The starting design is a 79-residue minibinder that rests two helices and a loop against its target, a DUF2829 domain-containing protein from Lactiplantibacillus.

Target: MELVDALKMAGRNGKIVRASDLKYDSTYYVQATDTKGRLIAFTHGEQLSVCWEPTFTDLVANNWLVVQKGDPYRE

Starting design: SLSLQEKIEKAQHMVDKAHLLSAAQRQAAIEALANRDISKIEKALEVVKKKLPKLKHAKNFFKRIIKLLEEVISDLKNQ

In silico complex, binder last:
């Protein structure tokens, strides 16, 4: 799905990921927060960065997914 | 187990997500991996190792990058 559709489906503090990133790391996601950390990237339950900034490719990608509890997240 | 090409692609992906490295450091590592340049991959490995003790976050992620880069170097040397 498109980025905006994934965000709307996941909701505030929802977790989203591109299918292409799951290919390399099944535990990777970005959490869409409304905090000063903005969007926050995680892998293996570990915070990678705050203020995650999408590339142009990220913004136009159509392979966004909503991360469901327990699916690629292993903590 | 992953093939050498799969390890390279995974390493490039992990380095691309390592935002605690500079953009120049990430680009240099990604290019070194694309070119299978052992010397430049070893330089990238040293950059990541030097960063690790200074990190407040993502320590385990950097440890996984180190392990994968060492595996790539080993595989390239054993081709």
């Amino acid at each position: 799905m498109e980025l905006v559709d994934a965000l709307k489906m996941a909701g505030r503090n929802g977790k989203i990921v591109r299918a292409s990133d799951l290919k390399y790391d099944s535990t990777y996601y970005v959490q869409a927060t409304d905090t000063k950390g903005r969007l926050i990237a995680f892998t293996h339950g570990e915070q990678l960065s705050v203020c995650w900034e999408p590339t142009f490719t990220d913004l136009v990608a159509n392979n966004w997914l909503v991360v469901q509890k327990g699916d690629p997240y292993r903590e | 187990s992953l093939s050498l090409q799969e390890k390279i692609e995974k390493a490039q992906h992990m380095v691309d997500k390592a935002h605690l490295l500079s953009a120049a450091q990430r680009q240099a590592a990604i290019e070194a991996l694309a070119n299978r340049d052992i010397s430049k991959i070893e330089k990238a490995l040293e950059v990541v190792k030097k960063k690790l003790p200074k990190l407040k976050h993502a320590k385990n992620f950097f440890k996984r990058i180190i392990k994968l880069l060492e595996e790539v170097i080993s595989d390239l040397k054993n081709q």

On the binder's first helix, Glu9, His13 and Lys17 meet a target patch formed by Asp21, Tyr24 and Tyr28. Binder residues 58 to 64, running from a loop into the fourth helix, meet the target's Thr43, His44, Glu46 and Leu48. All structures and binding effects here are computed, with nothing measured experimentally. Each mutant is made from the working design, the best so far, and only improvements are kept.

## Phe61Arg

The binder's Phe61 lies against target Thr43 and Leu48, while its backbone hydrogen-bonds to target Glu46. Versus the starting design, the arginine mutant is predicted to be the weaker binder. It has no reliable modelled position, but a charge plausibly suits the greasy Leu48 poorly.

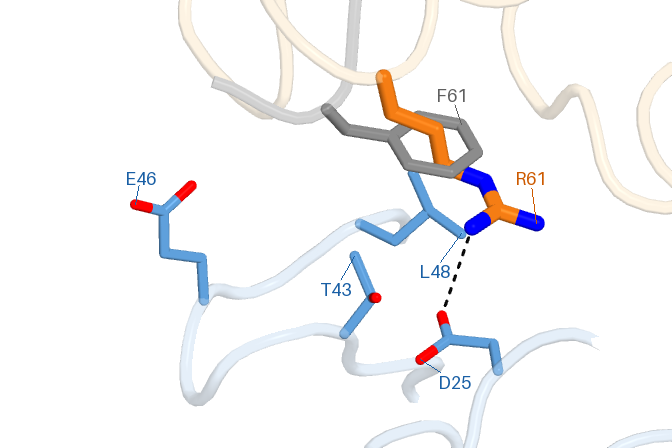
Phe61Arg, with the old side chain in gray, the new one in orange, and target Asp25, Thr43, Glu46 and Leu48 in blue. The close-ups each come from a single predicted structure, whose polar contacts are dashed; the text counts only contacts that most of the models share.

## Lys17Tyr

Lys17, on the binder's first helix, forms a salt bridge with target Asp21 and leans on target Tyr28. The computed outcome for tyrosine is negative for binding. Its contacts are uncertain, though a neutral ring cannot replace the charge pair.

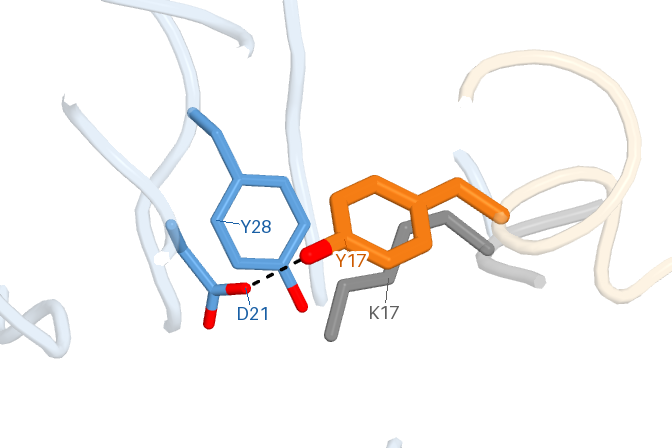
Lys17Tyr beside target Asp21 and Tyr28.

## Phe61His

This edit puts a smaller, more polar ring where phenylalanine meets target Thr43 and Leu48. It is expected to strengthen the complex, and joins the working design. Histidine keeps the old contacts, and binder His19 gains one with target Ser49. A compact ring may suit this partly polar spot.

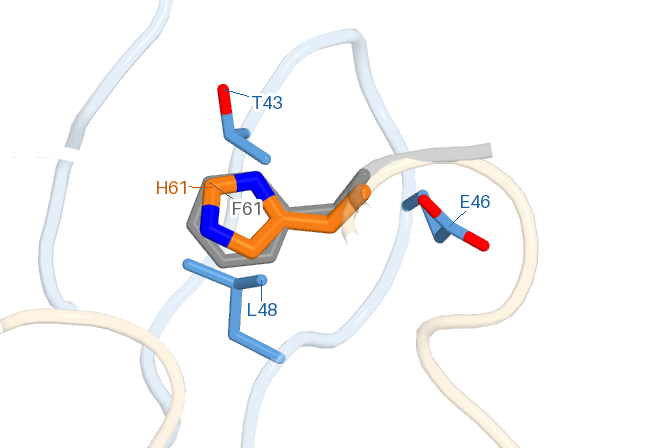
Phe61His with target Thr43, Glu46 and Leu48.

## Leu20Gln

Leu20, in a binder loop, only grazes target Leu48. With glutamine there, the target is predicted to be bound better, so the edit stays. The new amide hydrogen-bonds to the backbone of Leu48, which a leucine side chain cannot do, and this likely explains the gain. Elsewhere, backbone bonds from binder Lys59 and Asn60 to target Glu46 give way to an Asn60 side-chain bond, and binder His19 leaves target Ser49.

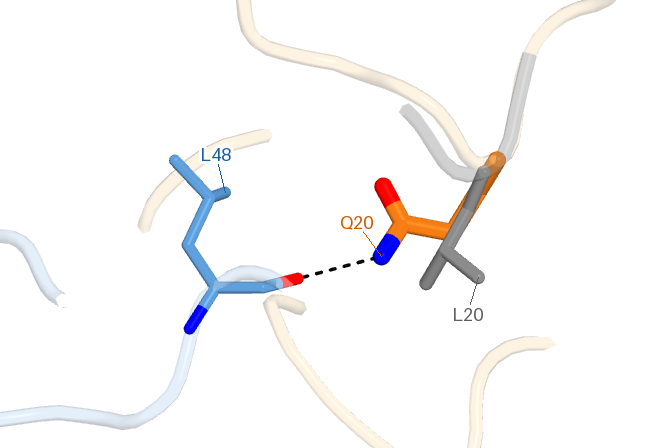
Leu20Gln next to target Leu48.

## Arg64Glu

On the binder's fourth helix, Arg64 rests on and hydrogen-bonds to target His44, and forms a salt bridge with target Glu46. The glutamate mutant is predicted to bind more weakly than the working design. It keeps the His44 contacts, but the salt bridge goes, as does binder Asn60's packing against Glu46. Placing one acid near another is a likely cost.

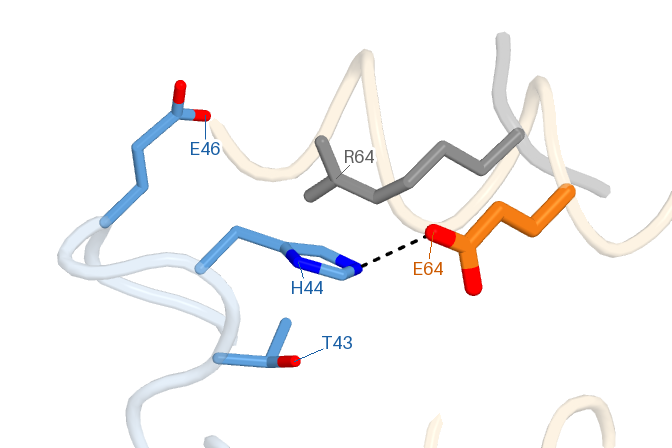
Arg64Glu with target Thr43, His44 and Glu46.

## Arg64Tyr

Here an aromatic ring replaces the arginine linking target His44 and Glu46. The computed effect on binding is negative. Tyrosine still lies against His44 but makes neither the hydrogen bond nor the salt bridge. Binder residues 58 to 60 gain backbone bonds to the target while Asn60 loses its side-chain bond, an exchange that apparently does not compensate.

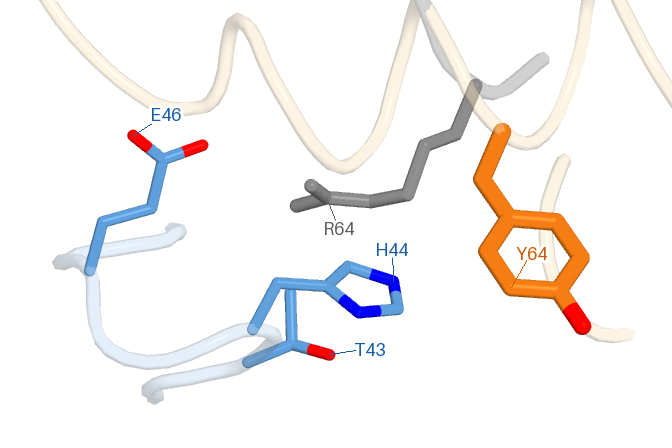
Arg64Tyr with target Thr43, His44 and Glu46.

## Lys17Leu

Leucine replaces the binder lysine that pairs with target Asp21 and touches target Tyr28. This is expected to weaken the complex greatly. No dependable arrangement emerges, but leucine and tyrosine both remove the positive charge, which suggests the salt bridge matters.

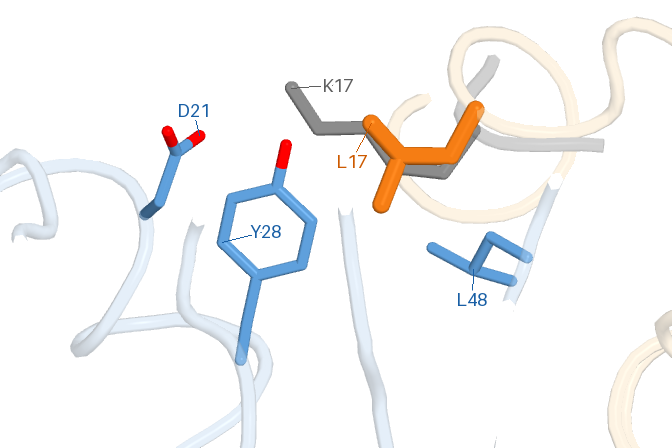
Lys17Leu with target Asp21, Tyr28 and Leu48.

## Lys10Leu

Lys10, on the binder's first helix, just brushes target Tyr24. After the edit, the target is predicted to be bound about as well as before. Leucine does settle against the ring, but the added contact brings no clear benefit, and lysine stays.

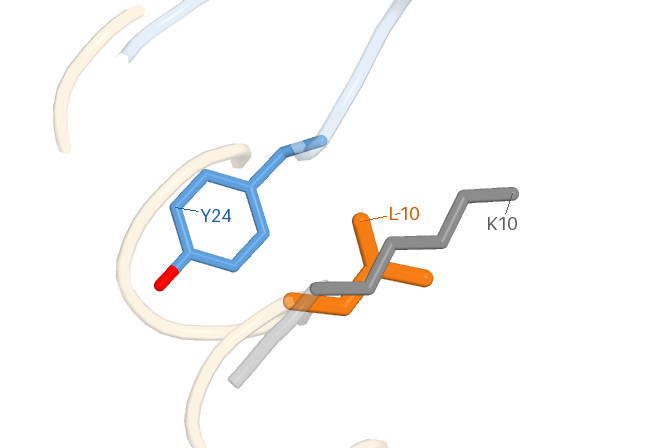
Lys10Leu beside target Tyr24.

## Ala58Leu

The binder's loop residue Ala58 sits against target Leu48. Versus the working design, the leucine mutant is modelled as the weaker binder. It still touches Leu48, and binder His19 and His57 gain contacts, but binder Gln20 loses its hydrogen bond to the target backbone. The extra bulk may shift how the binder sits.

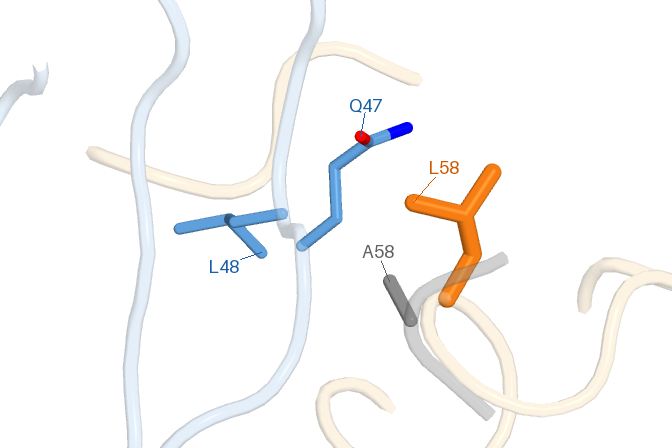
Ala58Leu with target Gln47 and Leu48.

## Lys10Arg

This edit keeps the positive charge of the binder lysine at the fringe of target Tyr24. The computed outcome is essentially flat, so the working design is unchanged. Arginine hardly reaches the ring either, which fits the result.

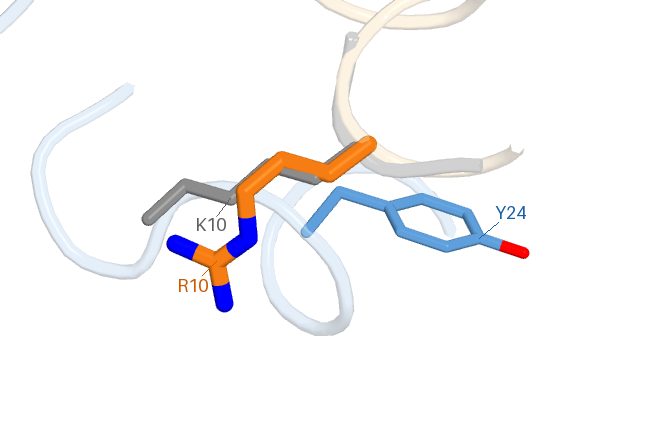
Lys10Arg beside target Tyr24.

## His13Val

His13, on the binder's first helix, hydrogen-bonds to target Asp21 and lies against both it and target Tyr24. Valine is expected to strengthen the complex greatly, and enters the working design. It makes no lasting target contact itself, but binder Lys10 now rests on Tyr24, and binder His19 on target Ser49. A smaller side chain may let its neighbors seat better, though the contacts do not fully explain so large a gain.

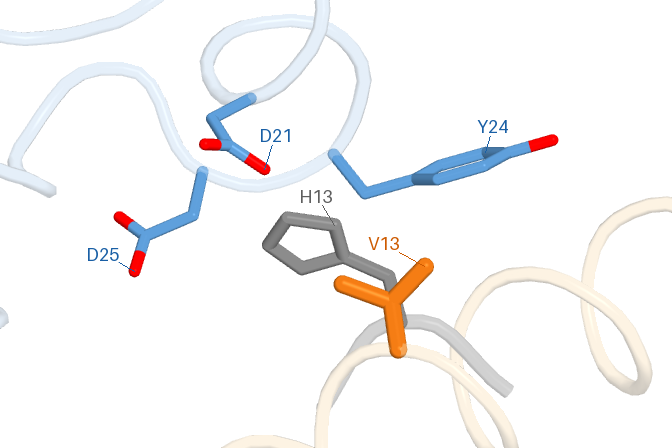
His13Val with target Asp21, Tyr24 and Asp25.

## Ala58Leu alongside Val13

The binder alanine touching target Leu48 again becomes leucine, now with Val13 present. The target is predicted to be bound far worse than by the working design. The mutant cannot be placed reliably, so crowding at Leu48 is only an inference.

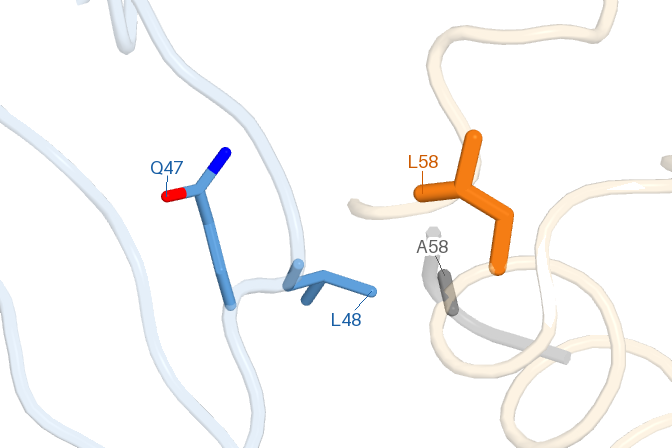
Ala58Leu near target Gln47 and Leu48.

## Ala58Gly

Glycine removes the methyl group that binder Ala58 presents to target Leu48. This mutant is predicted to be a far weaker binder than the working design. It only skims target Gln47 and Leu48, and while binder His57 gains a contact with Gln47, binder His19 loses target Ser49. Alanine seems to fill a small space that glycine leaves open and leucine overfills, and glycine may also loosen the loop.

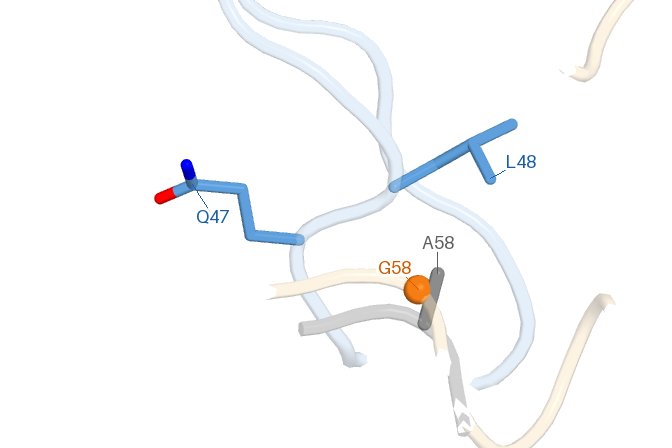
Ala58Gly with target Gln47 and Leu48.

## Lys10Phe

Binder Lys10, which now lies against target Tyr24, becomes phenylalanine. The computed outcome is strongly negative for binding. The new ring also rests on Tyr24, so the contacts do not explain the loss. A rigid ring may fit poorly, but leucine and arginine were tested before His13Val and are not a direct comparison.

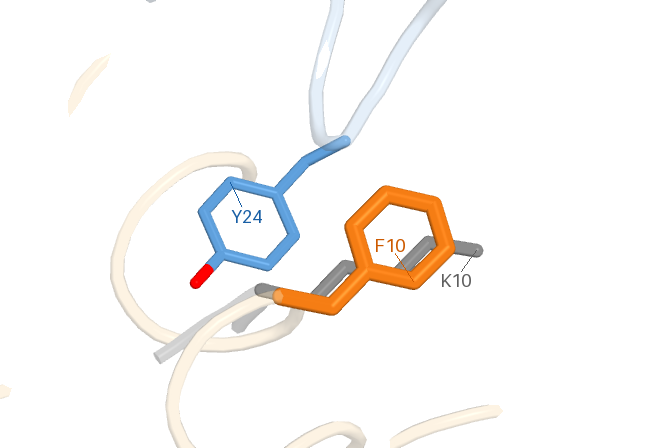
Lys10Phe beside target Tyr24.

## Glu6Arg

Glu6, early in the binder's first helix, makes only glancing contact with target Tyr24. Reversing its charge is expected to weaken the complex sharply. Arginine comes up against the target's Lys23, and repulsion between the two positive charges likely outweighs a new contact between binder Val13 and target Tyr24.

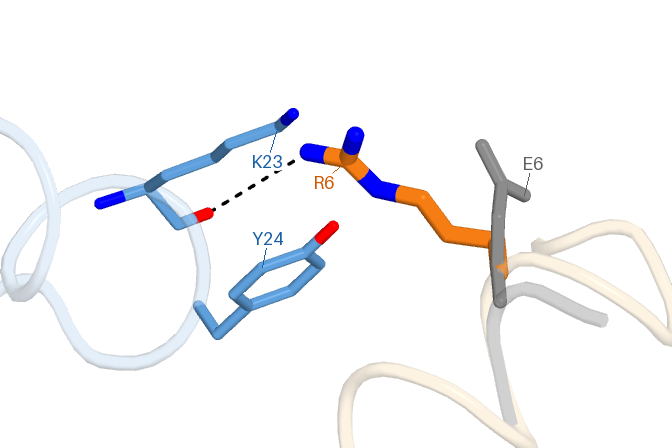
Glu6Arg with target Lys23 and Tyr24.

## Glu9Arg

One turn along, binder Glu9 both hydrogen-bonds to and lies against target Tyr24. With arginine there, the target is predicted to be bound far worse. The new side chain still touches the ring, but the hydrogen bond is gone, and binder Val13 takes over from binder Lys10 against Tyr24. Glutamate is probably the better partner because it can accept a bond from the tyrosine hydroxyl.

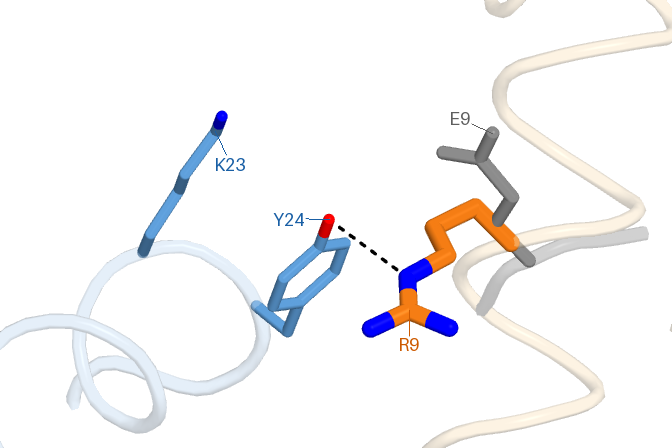
Glu9Arg with target Lys23 and Tyr24.

## His57Leu

His57, in the binder loop before the fourth helix, scarcely reaches target Gln47. Versus the working design, the leucine mutant is expected to be the stronger binder, and it is kept. Leucine nestles against target Gln47 and Leu48, likely extending the nonpolar contact made by binder Ala58.

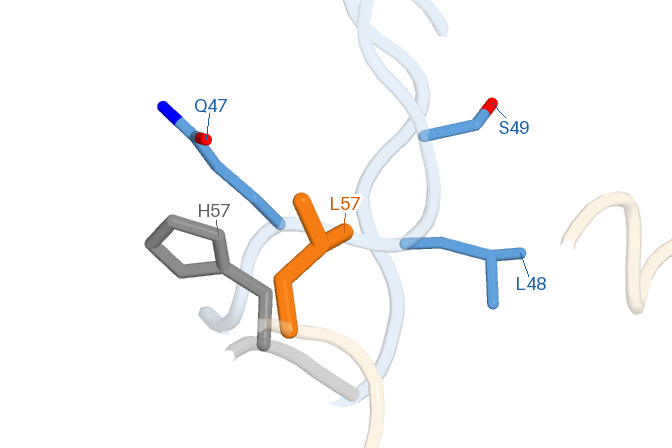
His57Leu with target Gln47, Leu48 and Ser49.

## What the target wants

The best design overall combines Phe61His, Leu20Gln, His13Val and His57Leu. Its interface is modelled with confidence, and it is predicted to bind far better than the start.

Final design: SLSLQEKIEKAQVMVDKAHQLSAAQRQAAIEALANRDISKIEKALEVVKKKLPKLKLAKNHFKRIIKLLEEVISDLKNQ

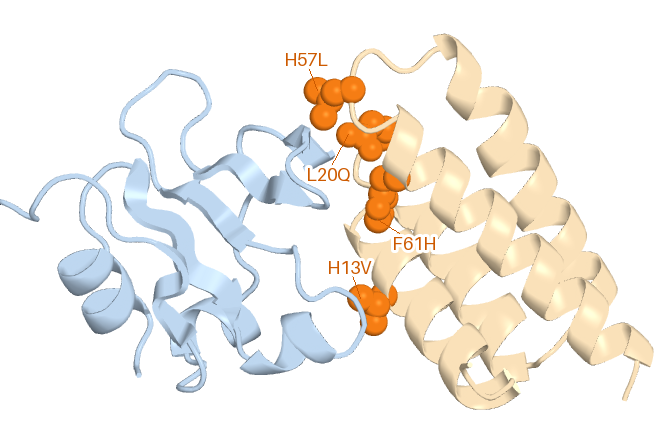
The final complex, with the target in pale blue, the binder in pale orange and the side chains that differ from the start as orange spheres.

Along the binder's first helix, the predictions favor matched polar partners: Lys17 for target Asp21, and Glu9 for target Tyr24, with Lys10 lying against the same ring. Binder position 13 does better with a small valine than with histidine, despite giving up direct contacts.

Around target Leu48, they favor a close-fitting set of binder side chains: leucine at 57, alanine at 58, histidine at 61, and glutamine at 20 to bond with the target backbone. Nearby, binder Asn60 and Arg64 supply hydrogen bonds to target Glu46 and His44, respectively.

The predictions argue against removing the binder's positive charge at 17, placing arginine at 6, 9 or 61, using glutamate or tyrosine at 64, putting phenylalanine at 10, or making residue 58 either bulkier or smaller than alanine.